Reshaping a nanobody against ependymin

The nanobody covers a patch of ependymin, from Carangaria, made mostly of loops and a few short stretches of strand. The surface mixes charges of both signs with nonpolar side chains and exposed backbone.

Target sequence: MRALVLLACLSVGCLAQRPQKCTSPPLLTGSLSVSTASEKLTAFAKYSYDALGQRIRLRQFGSYNNKTFHLDLLLLYRQGVMYKINYRNQTCCKKPLDVAFHPLAIPQNASLLGQVVLGSSSGPGQGVLVNSWAGELQMRKGKAKYMSTVTEFGCVPVSTLFHTSRSGWVVTSFFNNVIGLLDPGQLIPPAFCKGAQLEAMDGEDPVNFYSLF

Starting nanobody: EVQLVESGGGLVQPGGSLRLSCAASGVTFPFNFSGWFRQAPGKGREFVATHFQEGDTERTNYADSVKGRFTISRDNAGNSVYLQMNSLRAEDTAVYYCLFKAHDGYGGAESYKYWGQGTQVTVSS

All structures and changes in binding here come from computation, not experiment. Residues are numbered straight along each chain, without an antibody numbering scheme. Every mutation is in the binder, whose binding loops are CDR1, CDR2 and CDR3. Each round builds on, and is compared with, the best design so far.

Q: Round 1 makes A109T and K113M in CDR3. A109 rests on target F162, and K113 hydrogen-bonds to the backbone of target G203. What happens?

A: The variant is predicted to bind about as well, and neither mutation is kept. T109 only grazes target S167, while M113 lies against target G203 without the hydrogen bond. Neither original contact seems essential.

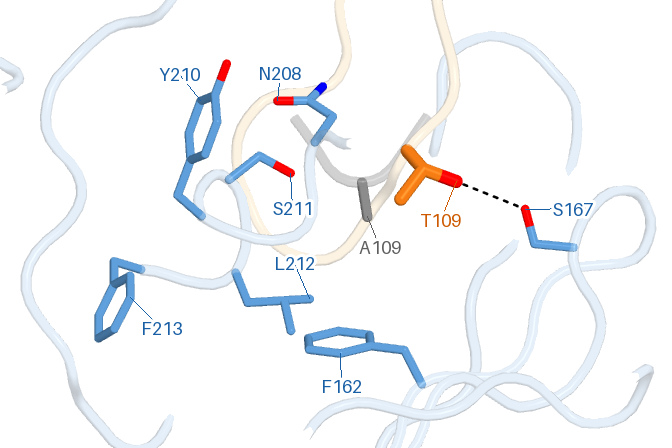
A109T near target F162 and S167, with the old side chain gray, the new one orange and target residues blue. Here and below, any dashes link polar atoms that lie close in one sampled model; the description keeps to bonds found in a majority of the models.

Q: Round 2 combines F52L and E54S in CDR2 with G108L in CDR3. F52 covers target D98, V99 and A100; E54 meets target A100 and hydrogen-bonds to target H102; G108 skims target Y210 and S211. How does it fare?

A: It is predicted to bind worse and is dropped. L52 retains only target V99, and L108 reaches target F162 and V170. The short S54 loses the hydrogen bond, a plausible cost, though the three effects cannot be separated.

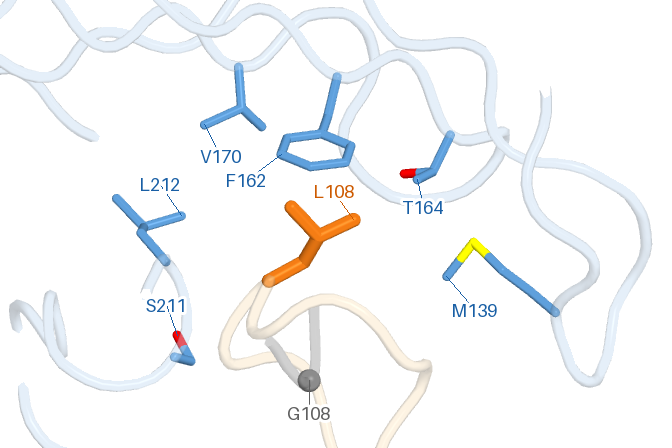
G108L near target F162 and V170, with the old binder laid onto the new pose.

Q: In CDR2, R59 hydrogen-bonds to the backbone of target Y77, L97 and V99 and leans on target Y77 and G80. What does R59V do in round 3?

A: Predicted binding is worse, so arginine stays. V59 touches target Q79 and G80, but its side chain cannot hydrogen-bond. In this version of the binder, that trade appears unfavorable.

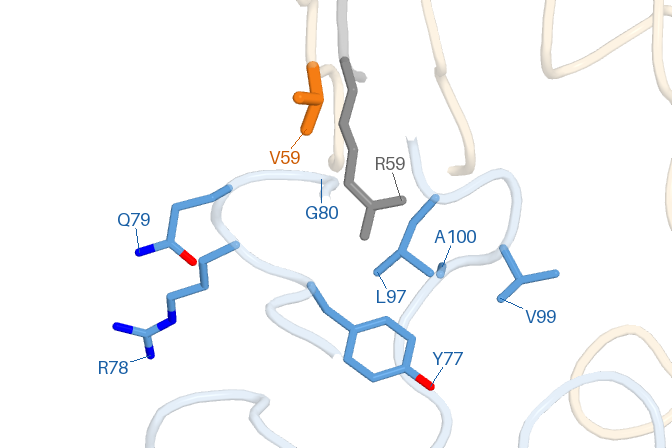
R59V beside target Y77, Q79, G80, L97 and V99.

Q: Round 4 pairs R59S, at that same backbone-binding position, with Y112N in CDR3, where tyrosine lies against target K141 and R166. What is the result?

A: The pair is predicted to bind worse and is set aside. S59 hardly reaches target Q79 and G80, and N112 only brushes target K141. Both smaller side chains give up contact, so either could be responsible.

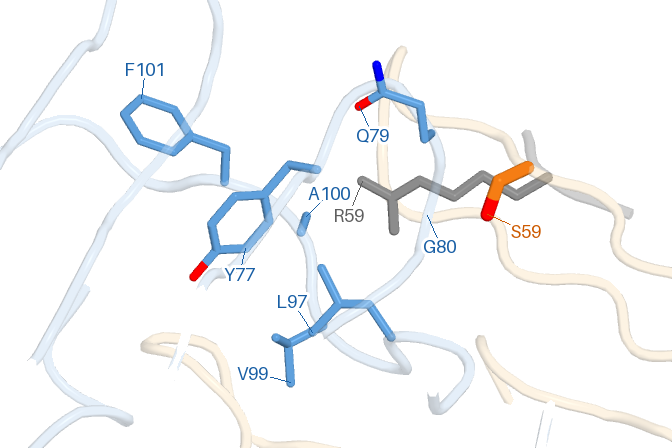
R59S near target Y77, Q79 and G80.

Q: Round 5 tries E54D, at the CDR2 partner of target A100 and H102, with G108F, at the CDR3 glycine skimming target Y210 and S211. What follows?

A: This design is predicted to bind far worse and is discarded. It has no reliable placement on the target, so contacts cannot explain the loss. Aspartate may be too short, or phenylalanine too bulky.

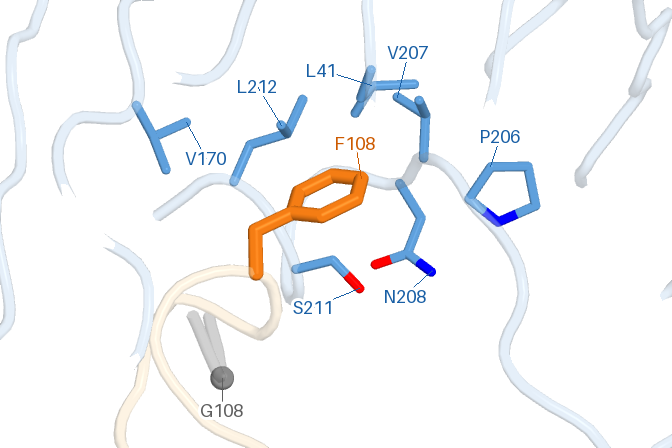
G108F near target V170, S211 and L212, with the variant laid onto the earlier design's pose.

Q: Round 6 joins F52L in CDR2 to K101R and A109G in CDR3. F52 covers target D98 through A100, K101 forms a salt bridge with target D98, and A109 rests on target F162. How do they do together?

A: The combination is predicted to bind better and becomes the best design so far. L52 contacts target V99 and A100, and G109 largely lets go of target F162. R101 pairs with both target D98 and D205. Arginine's broad charged tip suits neighboring carboxylates and may help, although the credit belongs to the trio.

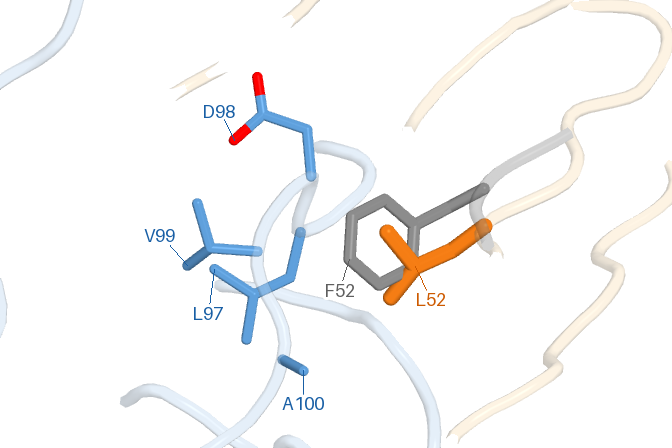
F52L against target D98, V99 and A100.

Q: Round 7 makes N32S in CDR1, L52F in CDR2 and E110R in CDR3. N32 grazes target D98 and R140, L52 meets target V99 and A100, and E110 lies against target R166. Which way does it go?

A: The variant is predicted to bind worse, and none is kept. S32 remains peripheral and F52 regains target D98. R110 hydrogen-bonds to target Y64 but brings a positive charge close to target R166, so repulsion may contribute.

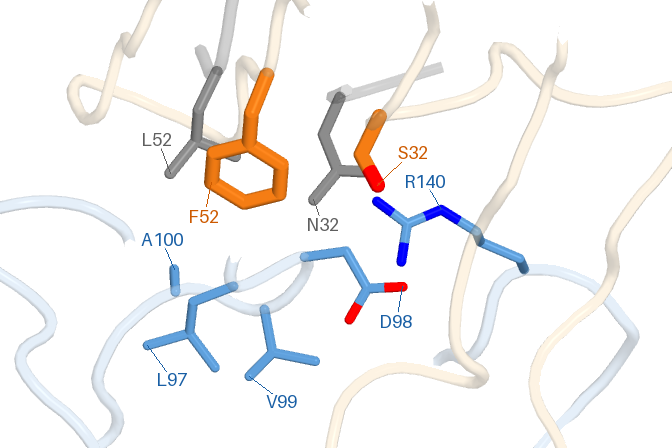
L52F and N32S near target D98, V99, A100 and R140.

Q: Round 8 brings L99R and D104S to CDR3. L99 touches target M201. D104 contacts target M139 and holds target R140 by a salt bridge and a backbone hydrogen bond. What is the effect?

A: Binding is predicted to be far worse, and the pair is dropped. R99 adds a hydrogen bond to the backbone of target M201, but S104 keeps only target M139. Binder P30 also loses its hydrogen bond to target R140. A loosened hold on that arginine is a likely cause.

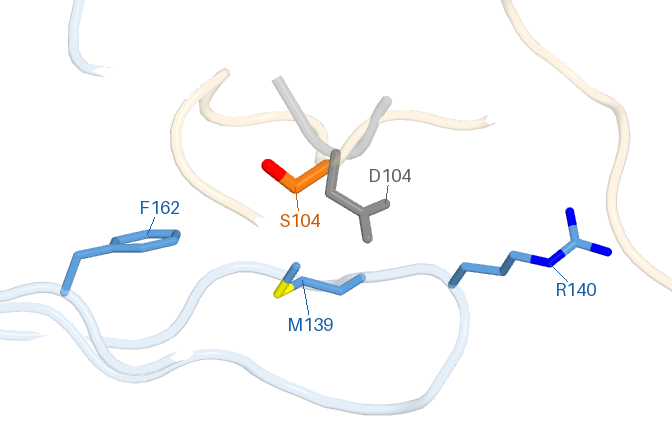
D104S beside target M139 and R140.

Q: T50 in CDR2 sits against target P96, and L99 in CDR3 against target M201. How do T50S and L99Y fare in round 9?

A: They are predicted to bind worse and are not kept. S50, lacking threonine's methyl group, scarcely meets target P96. Y99 retains target M201 and hydrogen-bonds to target D98, while binder K113 loses its bonds to the backbone of target M201 and G203. Those losses may outweigh the new bond.

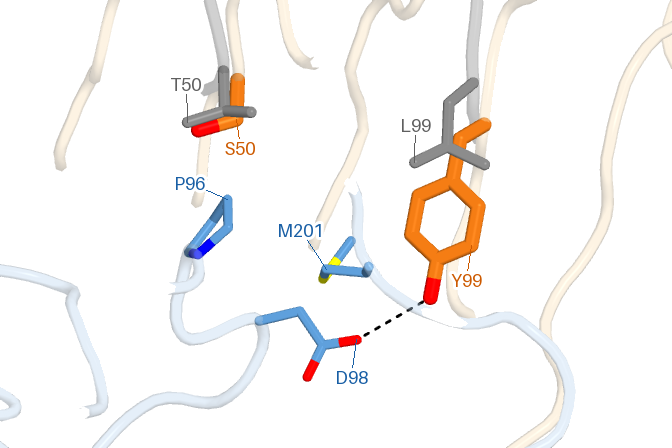
L99Y and T50S near target P96, D98 and M201.

Q: Round 10 tests R59W in CDR2 and Y106L in CDR3. R59 now bonds to the backbone of target Y77 and touches target R78 and G80; Y106 rests on target H102 and L137. What happens?

A: The design is predicted to bind far worse and is discarded. No dependable complex emerges, leaving the cause open. Tryptophan could crowd its site, or leucine could fill the tyrosine's place poorly.

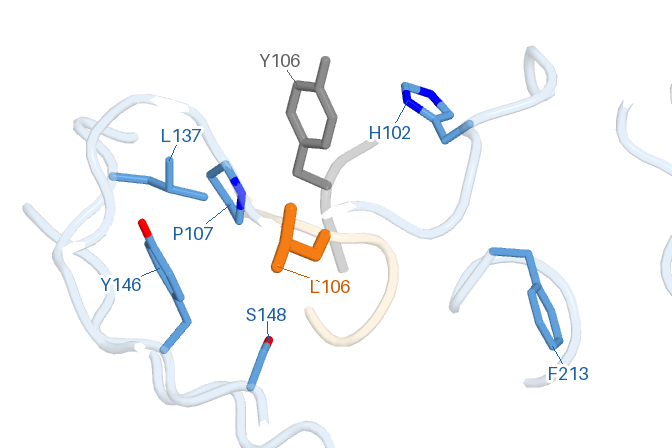
Y106L near target H102, P107 and L137.

Q: Round 11 combines R59K in CDR2 with A102E and D104L in CDR3. R59 bonds to the backbone of target Y77, A102 touches target R140, and D104 forms the salt bridge to that arginine. What comes of it?

A: Predicted binding is far worse, so all three are dropped. The binder shifts on the target. K59 bonds to the backbone of target R78, L104 meets target M139 and F162, and E102 takes over the salt bridge to target R140. This suggests that an acid at 102 may not substitute for one at 104.

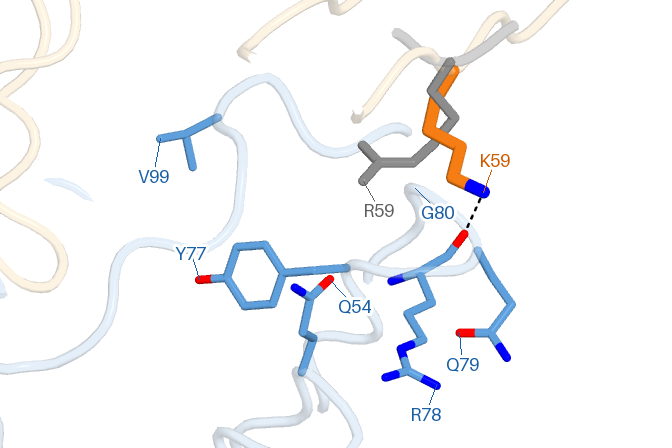
R59K beside target Y77, R78 and G80.

Q: Round 12 makes only T50E, at the CDR2 residue against target P96. How does the binder respond?

A: It is predicted to bind far worse, and threonine stays. No trustworthy pose is found. A longer, charged side chain probably fits badly against proline's nonpolar ring, where it would shed water without gaining a partner.

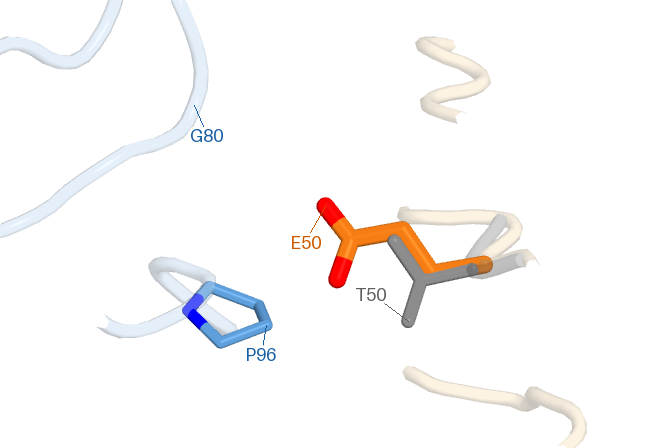
T50E near target G80 and P96, with the variant laid onto the earlier design's pose.

Q: Round 13 pairs Q53K in CDR2 with G108L in CDR3. Q53 has no lasting target contact, and G108 brushes target F162 and S211. What is the outcome?

A: The pair is predicted to bind better and becomes the best design so far. K53 also lacks a lasting contact. L108 settles against nonpolar target F162 and V170, and its backbone hydrogen-bonds to target S167. Leucine is the more visible explanation, but it is not isolated, and it accompanied a loss with different partners in round 2.

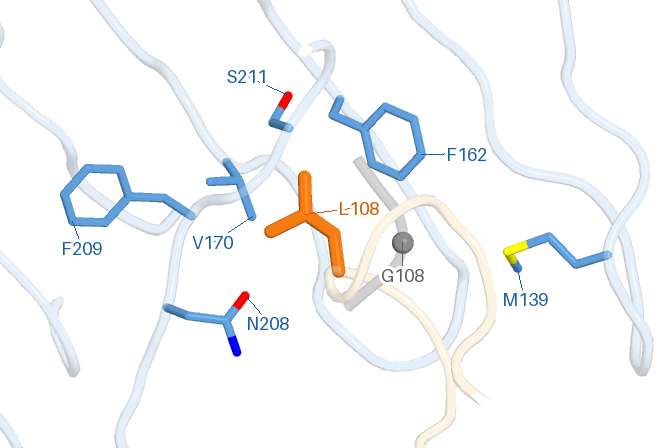
G108L among target M139, F162 and V170.

Q: F29 in CDR1 lies along target R140. What does F29I do in round 14?

A: The mutant is predicted to bind worse, so phenylalanine remains. I29 still touches target R140 and adds a hydrogen bond through its backbone, but binder H103 loses its hydrogen bond to that arginine and binder D104 its salt bridge. The flat ring may help position the arginine for CDR3.

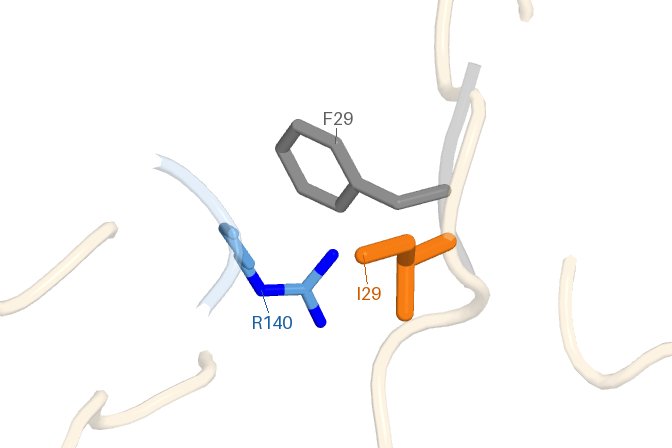
F29I beside target R140.

Q: Round 15 makes L99V, G107S and L108P in CDR3. L99 touches target M201, G107 has no stable contact, and L108 meets target F162, V170 and S167. How does it turn out?

A: The trio is predicted to bind far worse and is dropped. V99 no longer reaches target M201, S107 bonds to the backbone of target S211, and P108 rests on target F162 and Y210. Binder H103 loses target D98. Replacing a flexible glycine and adding a rigid proline may distort the loop.

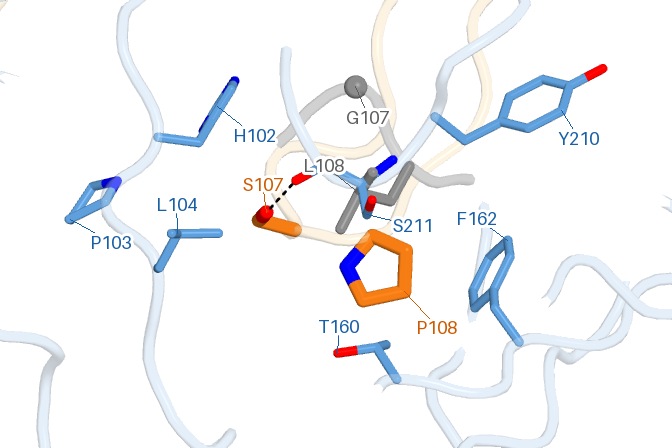
L108P and G107S near target F162, Y210 and S211, with the old binder laid onto the new pose.

Q: Round 16 returns to R59V. This CDR2 arginine now bonds to the backbone of target Y77 and V99 and leans on target Y77 and G80. What happens in the current design?

A: This time it is predicted to bind better, giving a new best design so far. V59 rests on target Q79, and framework N61 of the binder gains contact with target L198. The contacts do not clearly explain the reversal from round 3; the mutations adopted since then apparently change what suits this position.

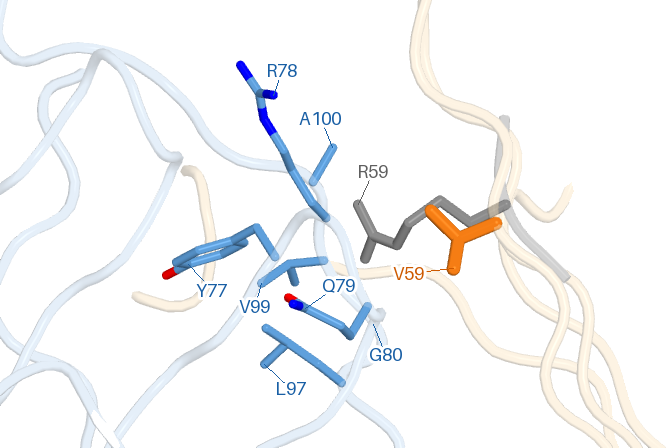
R59V beside target Y77, Q79, G80 and V99.

Q: L52 in CDR2 now touches target D98 and V99. What does L52F do by itself in round 17?

A: It is predicted to bind worse, and leucine stays. F52 adds target A100, but binder T57 loses that contact. In the binder's framework, F37 loses target M201 and R45 its salt bridge with target D202. The larger ring may disturb how the binder sits in this design.

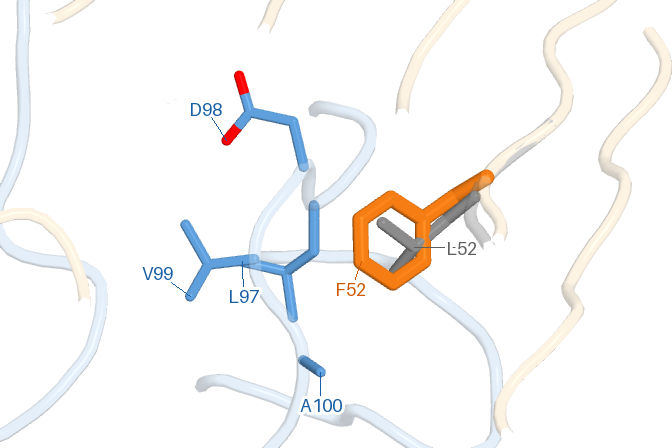
L52F against target D98, V99 and A100.

Q: L108 in CDR3 rests on target F162. What does L108V do in round 18?

A: Predicted binding is about the same, and leucine is retained. V108 only skims target T164, R166 and V170, and binder Y106 loses its backbone hydrogen bond to target S211. Close contact with target F162 therefore seems dispensable here.

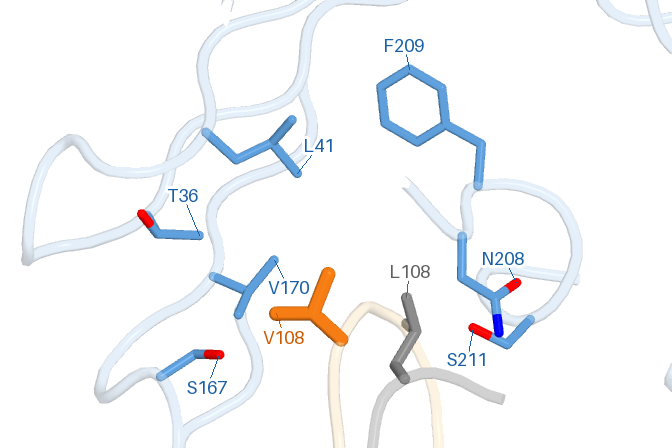
L108V near target S167, V170 and S211.

The best design overall comes from round 16. It carries F52L, Q53K, R59V, K101R, G108L and A109G, has a confidently modelled interface, and is predicted to bind far better than the start.

Final nanobody: EVQLVESGGGLVQPGGSLRLSCAASGVTFPFNFSGWFRQAPGKGREFVATHLKEGDTEVTNYADSVKGRFTISRDNAGNSVYLQMNSLRAEDTAVYYCLFRAHDGYGLGESYKYWGQGTQVTVSS

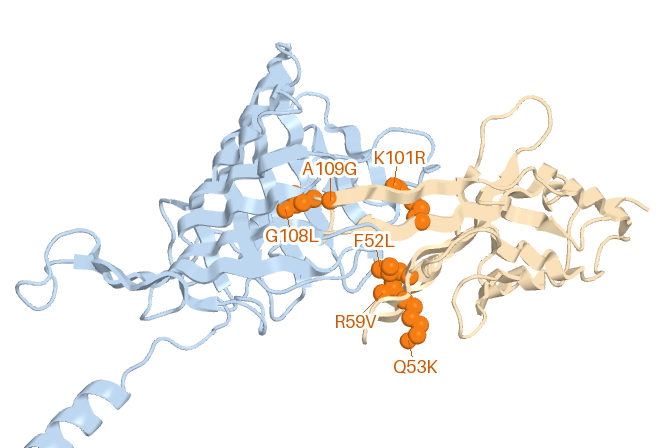
The final complex, with the target pale blue, the binder pale orange and side chains that differ from the start as orange spheres.

What does this target want from a binder? The predictions favor a firm hold on target R140, with aromatic F29 alongside it and acidic D104 forming the salt bridge. They favor designs with a positive R101 between target D98 and D205, and with E54 long enough to reach target H102, though neither position is tested alone.

The less polar contacts favor moderate side chains: binder T50 against target P96, L52 rather than phenylalanine over target D98 and V99, and L99 against target M201. At binder position 108, leucine and valine do about equally well. Valine at binder position 59 is favored only in the later design, so a mutation is worth retesting once its surroundings change.

The predictions argue most directly against glutamate at binder position 50 and isoleucine at 29. Combined mutations also counsel against removing the acid at 104, placing a positive charge beside target R166, stiffening CDR3 at 107 and 108, or putting large rings at 59 or 108. An added contact is no guarantee of better predicted binding, especially when neighboring residues lose theirs.